A binder for this N-acetyltransferase from Thermomonosporaceae had to cover a chemically mixed site, where charged side chains lay among hydrophobic groups and stretches of loop backbone. The problem was to cover the greasy parts without stranding a charge or a hydrogen-bonding group. All structures and outcomes here were computed, with a predicted interface deciding each comparison in place of an experiment.

Target sequence: MGTHSATEEAEDLFLRSGERVGLRRVAAIDQEAFVDLSRRSESYFRPWILAPKTAAEFDRYVKRFDGVAAEGFVVCLLETKAMAGFVNINEIVRGPYQRGVIGYGAFVSGTGHGYMTEGLQLLLNYAFDDLGLHRVEADIQPDNHRSRKLVQRLRFRKEGFSPNFIKINGRWMDHERWAIVKEQN

Starting binder: MSKKEQIKAKLREIIEILHEMLRELDPGGGYYFDPESEGDTDEAIRLRRNITELIALAYEMIQILS

This is the structural model for those sequences.
Amino acid sequence: MGTHSATEEAEDLFLRSGERVGLRRVAAIDQEAFVDLSRRSESYFRPWILAPKTAAEFDRYVKRFDGVAAEGFVVCLLETKAMAGFVNINEIVRGPYQRGVIGYGAFVSGTGHGYMTEGLQLLLNYAFDDLGLHRVEADIQPDNHRSRKLVQRLRFRKEGFSPNFIKINGRWMDHERWAIVKEQN
Amino acid sequence: MSKKEQIKAKLREIIEILHEMLRELDPGGGYYFDPESEGDTDEAIRLRRNITELIALAYEMIQILS
């Protein structure tokens, strides 16, 4: 009985909701929970990506989402509101290209249940239907098999290979270019 | 080669340079925090937005010439 109001308020926060998760904008109020989860999830991020691990780093992270060239989100469980992971869209180019590049990471609370697959699907729906993008890209290190399988489940196609493409923890790392195009089979 | 084709080729070169600038500005690819990147200052955020606008304009110019 007493959960009715909390459930309605959680669903009102989300831009899009699926069966088990919702997608909402990351905000300053998320700082403490995000940093705690990021620290506890470092073994899942290493060696592939870095995430904010201090309050100051989180504030810098969120500041980057200007709503024009980049937007940032969290994937949350609908029942508990717990963050399962983060996603963002970056390098948004308009005009005839209509393209963005996504980044994402699962927190320890979000691994092993398919929550990030559901959350990224919500992000793709938002990108195509609400932002009006035509193309969404992901750059994935070749040995990051978990991430490769995730985008394969979402029907991304591998389009190429970029040597020494993105600097991770002080080193330029090879990446594969994965993409999905609106109306792509 | 026509003048239109020469201009389109130069626009594609500009687009490549602009993409390289985005990678240098945000070596982590923009999807998370990079402690060595200066991509989170007000100036860097504005610069990233301007670069993405320039890329869009270059593609529009290629389309106009096509």

The 66-residue binder met the target with two helices and the long loop between them. Each mutant was built on the best design so far, called the reference, and compared with it.

## Mutant 1: positions 36, 49 and 56

Changing binder glutamate 36 to aspartate, arginine 49 to tyrosine and alanine 56 to leucine made predicted affinity fall sharply. Glu36, in the loop, had lacked a steady contact. In the second helix, Arg49 had formed a salt bridge with target Asp66 and touched Val68, while Ala56 had rested against target Arg94. The mutant could not be placed reliably, and this comparison could not apportion the blame.

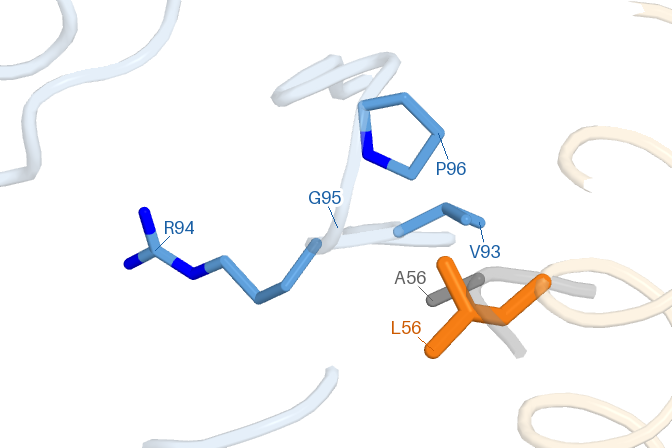
Alanine 56 to leucine near target Val93, Arg94, Gly95 and Pro96, with the old side chain gray, the new one orange and target residues blue. Dashes in these pictures mark polar contacts in a single prediction; the text counts only contacts that most of the models share.

## Mutant 2: position 45

Isoleucine 45 to glutamate was computed to be highly unfavorable. This second-helix residue had lain against target Lys63 and Arg64, and no dependable binding mode emerged without it. An acid might seem suited to those neighbors, but lysine and arginine also have long hydrocarbon stems, which isoleucine probably covered better.

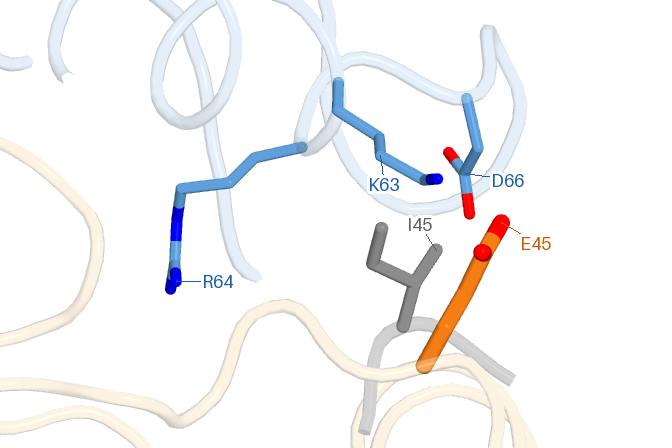
Isoleucine 45 to glutamate beside target Lys63, Arg64 and Asp66.

## Mutant 3: position 59

Tyrosine 59 to leucine left predicted affinity essentially unchanged. Both side chains reached from the second helix to target Pro96 and Tyr97, suggesting that this patch needed neither an aromatic ring nor a hydroxyl from the binder. The reference kept tyrosine.

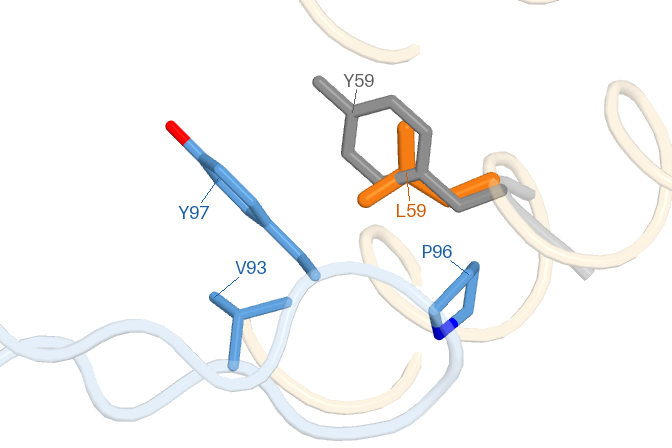
Tyrosine 59 to leucine with target Val93, Pro96 and Tyr97.

## Mutant 4: position 56

With alanine 56 to glycine, the modelled interaction stayed about as strong. Glycine only grazed the target loop from Val93 to Pro96, where alanine had pressed on Arg94. Elsewhere, binder Asp40 gained a salt bridge to target Arg64 as Ile45 lost touch with that residue. The methyl group seemed dispensable, but removing it brought no advantage, so alanine stayed.

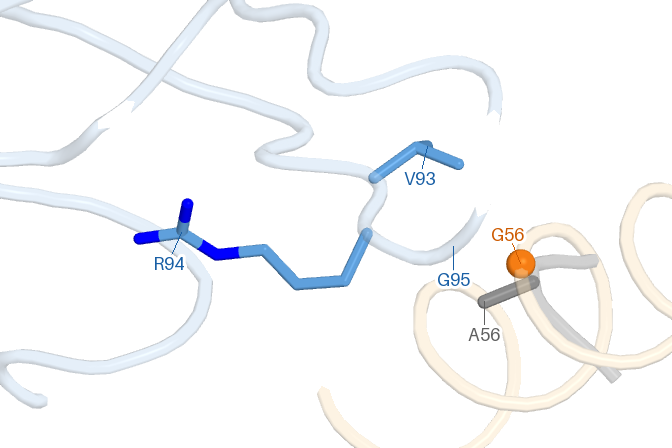
Alanine 56 to glycine next to target Val93, Arg94 and Gly95.

## Mutant 5: positions 35, 49 and 63

Proline 35 to glutamate, arginine 49 to leucine and glutamine 63 to histidine were together predicted to impair binding severely. Loop residue Pro35 had touched target Leu50, and the second helix had offered Arg49 to target Asp66 and Val68, and Gln63 to Pro96. No trustworthy complex resulted. Both mutants lacking Arg49 had now fared badly, but each carried other replacements that could have been responsible.

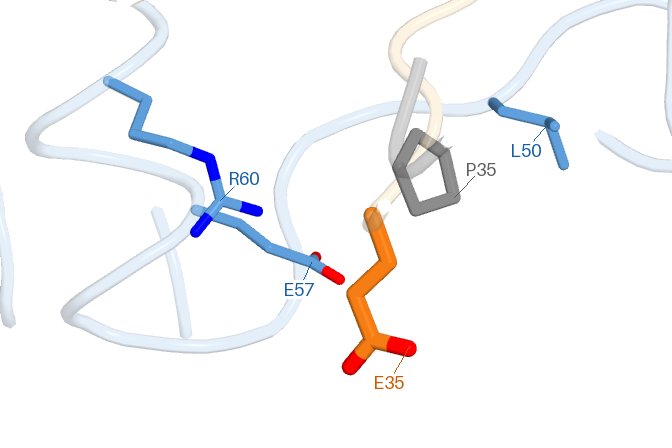
Proline 35 to glutamate near target Leu50, Glu57 and Arg60.

## Mutant 6: position 22

Leucine 22 to phenylalanine, in the first helix, was computed to be roughly neutral. The ring leaned on target Glu91, as leucine had. Binder His19 gained a hydrogen bond to Glu91, the backbone bond to target Asn88 passed from Tyr31 to Gly30, and Tyr31 bonded to the backbone of target Asp139. These shifts gave no net benefit, and leucine was retained.

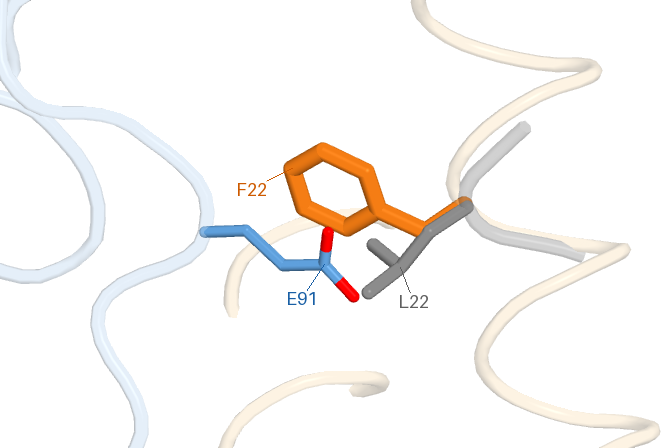
Leucine 22 to phenylalanine against target Glu91.

## Mutant 7: position 32

Predicted affinity rose when tyrosine 32 was changed to serine. In the binder's loop, tyrosine had covered target Ile49 and Ile168. Serine kept the Ile49 contact and added a hydrogen bond to the backbone of Leu50. Neighboring Tyr31 gave up its bond to target Asn88 but now met Ile168 and His175, hydrogen bonding to the latter, while Pro35 left target Leu50. The smaller residue plausibly helped both through its own bond and by making room for Tyr31. This became the reference.

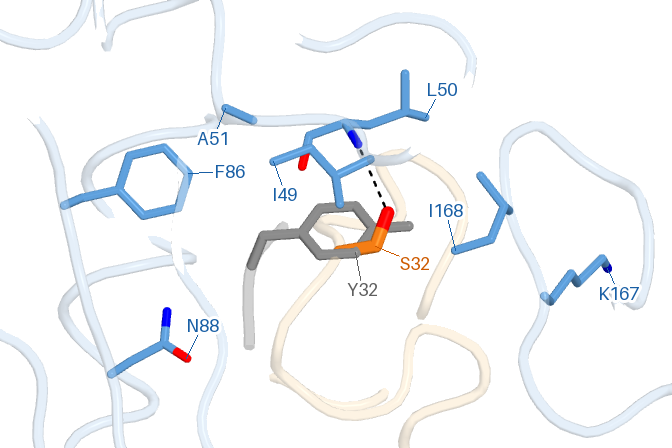
Tyrosine 32 to serine amid target residues including Ile49, Leu50 and Ile168.

## Mutant 8: position 29

The modelled interaction became much weaker with glycine 29 to aspartate. This loop glycine had only brushed target Asn90 and Ile166, whereas aspartate put a negative charge close to target Glu91. Binder Pro27 also lost its backbone hydrogen bond to target Lys167 and its packing against Lys167 and Trp172. New contacts from Tyr31, Asp40 and Arg48 did not compensate. Repulsion was a likely cause, perhaps compounded by losing glycine's backbone freedom.

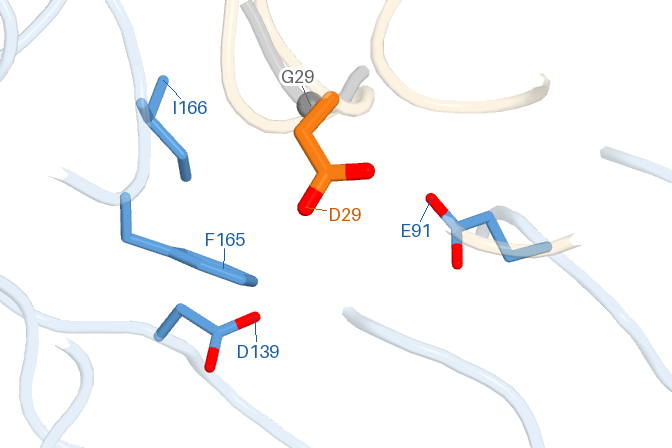
Glycine 29 to aspartate near target Glu91, Asp139, Phe165 and Ile166.

## Mutant 9: position 33

Phenylalanine 33 to proline caused a large decrease in predicted affinity. From the loop, Phe33 had contacted target Ala51, Pro52, Glu57, Arg60 and Tyr61, and its backbone had hydrogen bonded to that of Leu50. Proline, smaller and lacking an amide hydrogen, retained only Pro52. Binder Pro27 lost target Trp172, and Tyr31 lost Ile168 and its bond to His175, suggesting that Phe33 had anchored the surrounding loop.

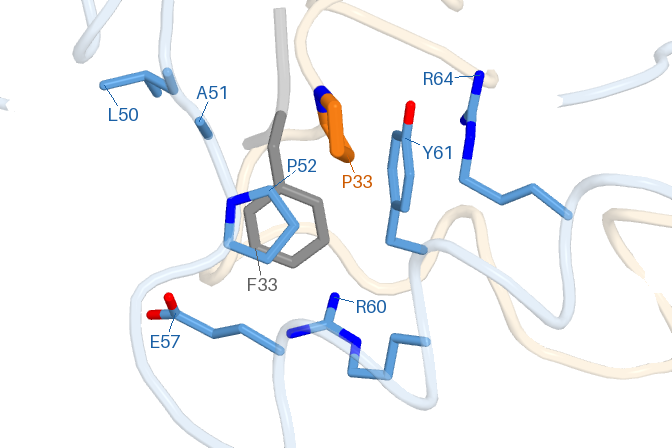
Phenylalanine 33 to proline among target Leu50, Ala51, Pro52, Glu57, Arg60, Tyr61 and Arg64.

## Mutant 10: position 42

Aspartate 42 to tryptophan was predicted to impair binding greatly. Asp42, early in the second helix, had formed a salt bridge with target Lys63, and the mutant's position on the target became uncertain. Losing the charge pair, adding a bulky ring, or both could have been the cause.

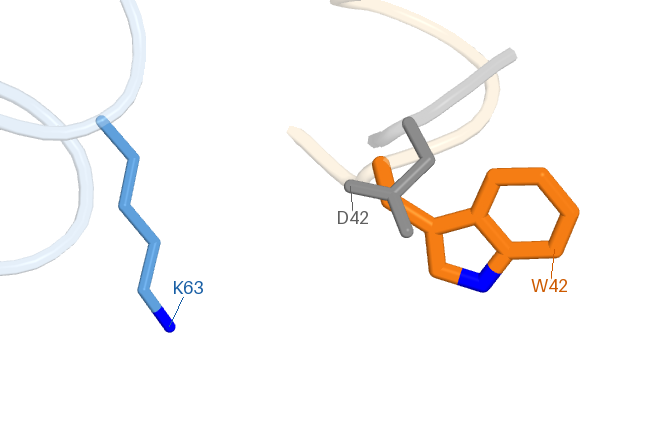
Aspartate 42 to tryptophan beside target Lys63.

## Mutant 11: position 56

Alanine 56 to leucine, this time alone, sent predicted affinity steeply down. Alanine had sat against target Arg94, and leucine yielded no reliable complex. Since glycine had been tolerated, the likeliest reading was that the helix ran too close to the target loop to admit a large side chain. This replacement might also have sufficed to spoil mutant 1.

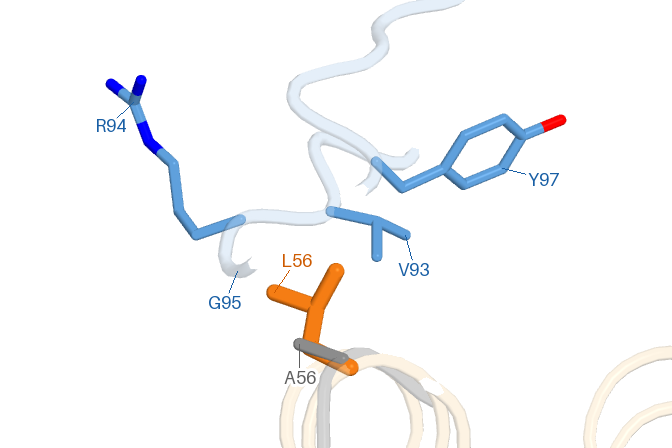
Alanine 56 to leucine, with the mutant laid onto the earlier design's pose, near target Val93, Arg94, Gly95 and Tyr97.

## Mutant 12: position 52

Threonine 52 to leucine made the modelled interaction stronger. In the middle of the second helix, threonine had touched target Glu91 and Val93. Leucine kept Glu91 and reached Ala69 in place of Val93, while binder Leu22 lost its Glu91 contact. A longer, nonpolar side chain probably filled this space better, and leucine also suits a helix better than threonine does. It was carried forward alongside Ser32.

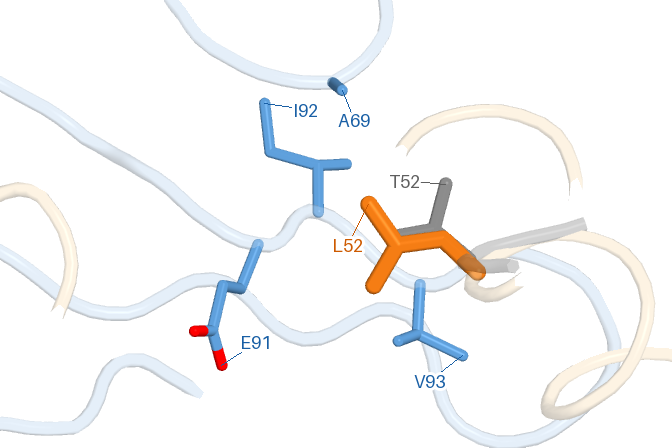
Threonine 52 to leucine with target Ala69, Glu91, Ile92 and Val93.

## Mutant 13: positions 19, 28 and 59

Histidine 19 to phenylalanine, glycine 28 to serine and tyrosine 59 to leucine jointly increased predicted affinity. In the first helix, His19 had skimmed target Arg99, and phenylalanine skimmed both Arg99 and Tyr97. Loop position 28 stayed in marginal contact with target Ile166 and Lys167. Leu59 preserved the packing on target Pro96 and Tyr97, and Pro35 regained target Leu50.

These small differences did not clearly explain the gain. Leu59 alone had been neutral in the starting design, and neither of the others was isolated. All three entered the reference.

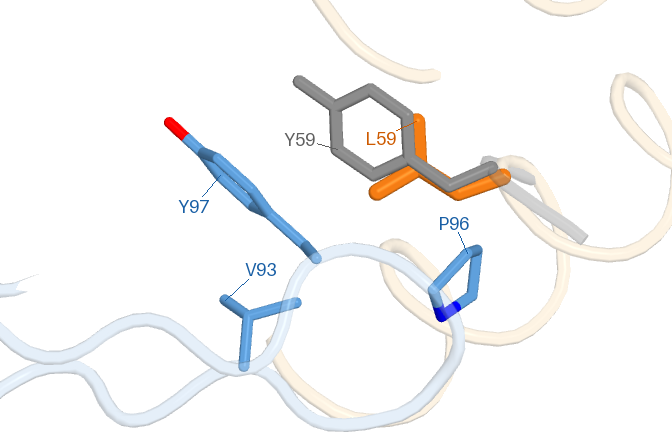
Tyrosine 59 to leucine against target Val93, Pro96 and Tyr97.

## Mutant 14: position 45

Isoleucine 45 to aspartate was computed to be unfavorable. In this reference, Ile45 had packed against target Lys63 and Asp66. Aspartate traded that for a salt bridge to Lys63, and binder Phe33 lost its packing on target Leu50. Together with the glutamate result, this suggested that nonpolar cover was worth more here than an added charge pair.

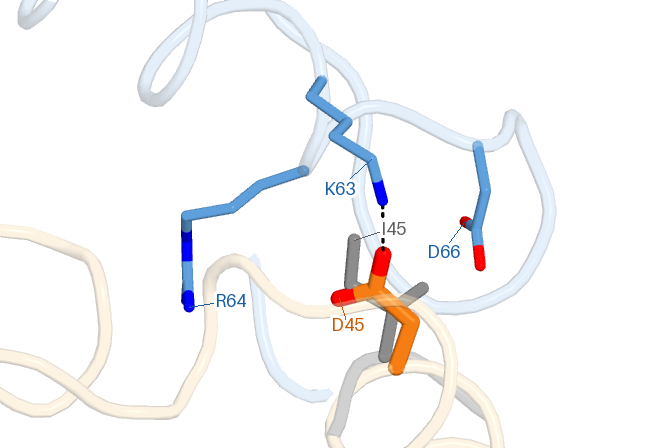
Isoleucine 45 to aspartate beside target Lys63, Arg64 and Asp66.

## Mutant 15: positions 32, 55 and 60

Predicted affinity fell with serine 32 to alanine, isoleucine 55 to glycine and glutamate 60 to lysine. Ala32 still touched target Ile49 but lacked the hydroxyl that had bonded to the Leu50 backbone. In the second helix, Gly55 lost isoleucine's contact with target Val93, and Lys60 only grazed Pro96, where glutamate had rested on Gly95 and Pro96. Binder Tyr31 picked up target Gly103, while Phe33 lost its packing on Leu50. Each replacement gave something up, so none could be singled out, and the reference stood.

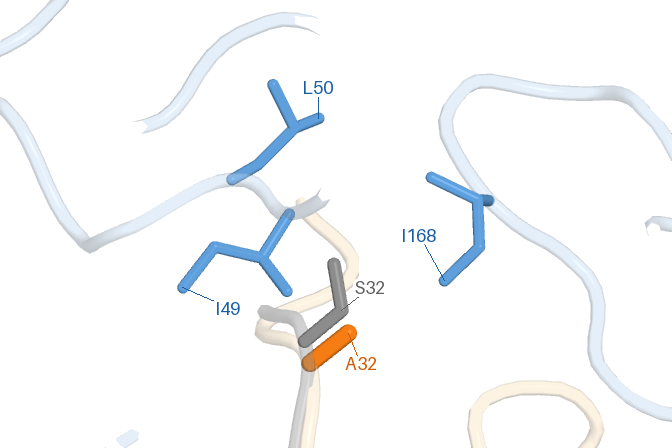
Serine 32 to alanine near target Ile49, Leu50 and Ile168.

## The resulting design and the site's preferences

The best design was mutant 13, carrying Phe19, Ser28, Ser32, Leu52 and Leu59. Its interface was confidently modelled, and its predicted affinity was far above that of the start.

Final binder: MSKKEQIKAKLREIIEILFEMLRELDPSGGYSFDPESEGDTDEAIRLRRNILELIALALEMIQILS

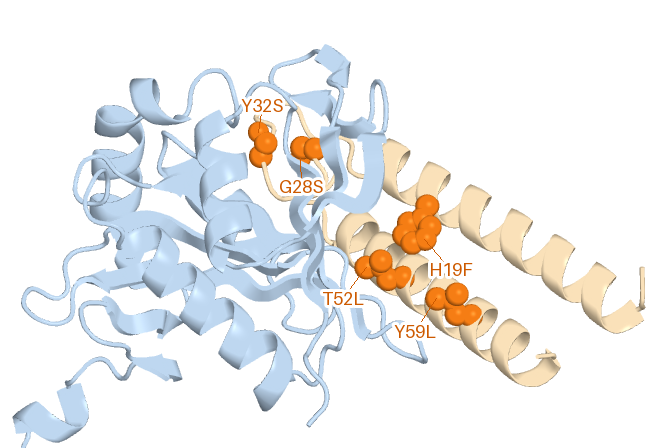
The whole final complex, with the target pale blue, the binder pale orange and side chains differing from the start as orange spheres.

In the binder's loop, the predictions favored an aromatic anchor at 33 against target Pro52, Arg60 and Tyr61, and a small hydrogen-bonding residue at 32 facing the Leu50 backbone. The final model also placed Tyr31 against target Ile168 and His175, and Pro27 against Lys167 and Trp172. Binder Asp26, Asp40 and Asp42 paired with the basic patch of target Arg60, Lys63 and Arg64, though only Asp42 was varied.

Along the second helix, the predictions favored nonpolar side chains sized to the space: isoleucine at 45 over target Lys63, leucine at 52 by Ala69 and Glu91, alanine or glycine at 56 by Arg94, and leucine or tyrosine at 59 on Pro96 and Tyr97. They argued against acids at 29 and 45, proline at 33, tryptophan at 42 and a side chain as large as leucine at 56.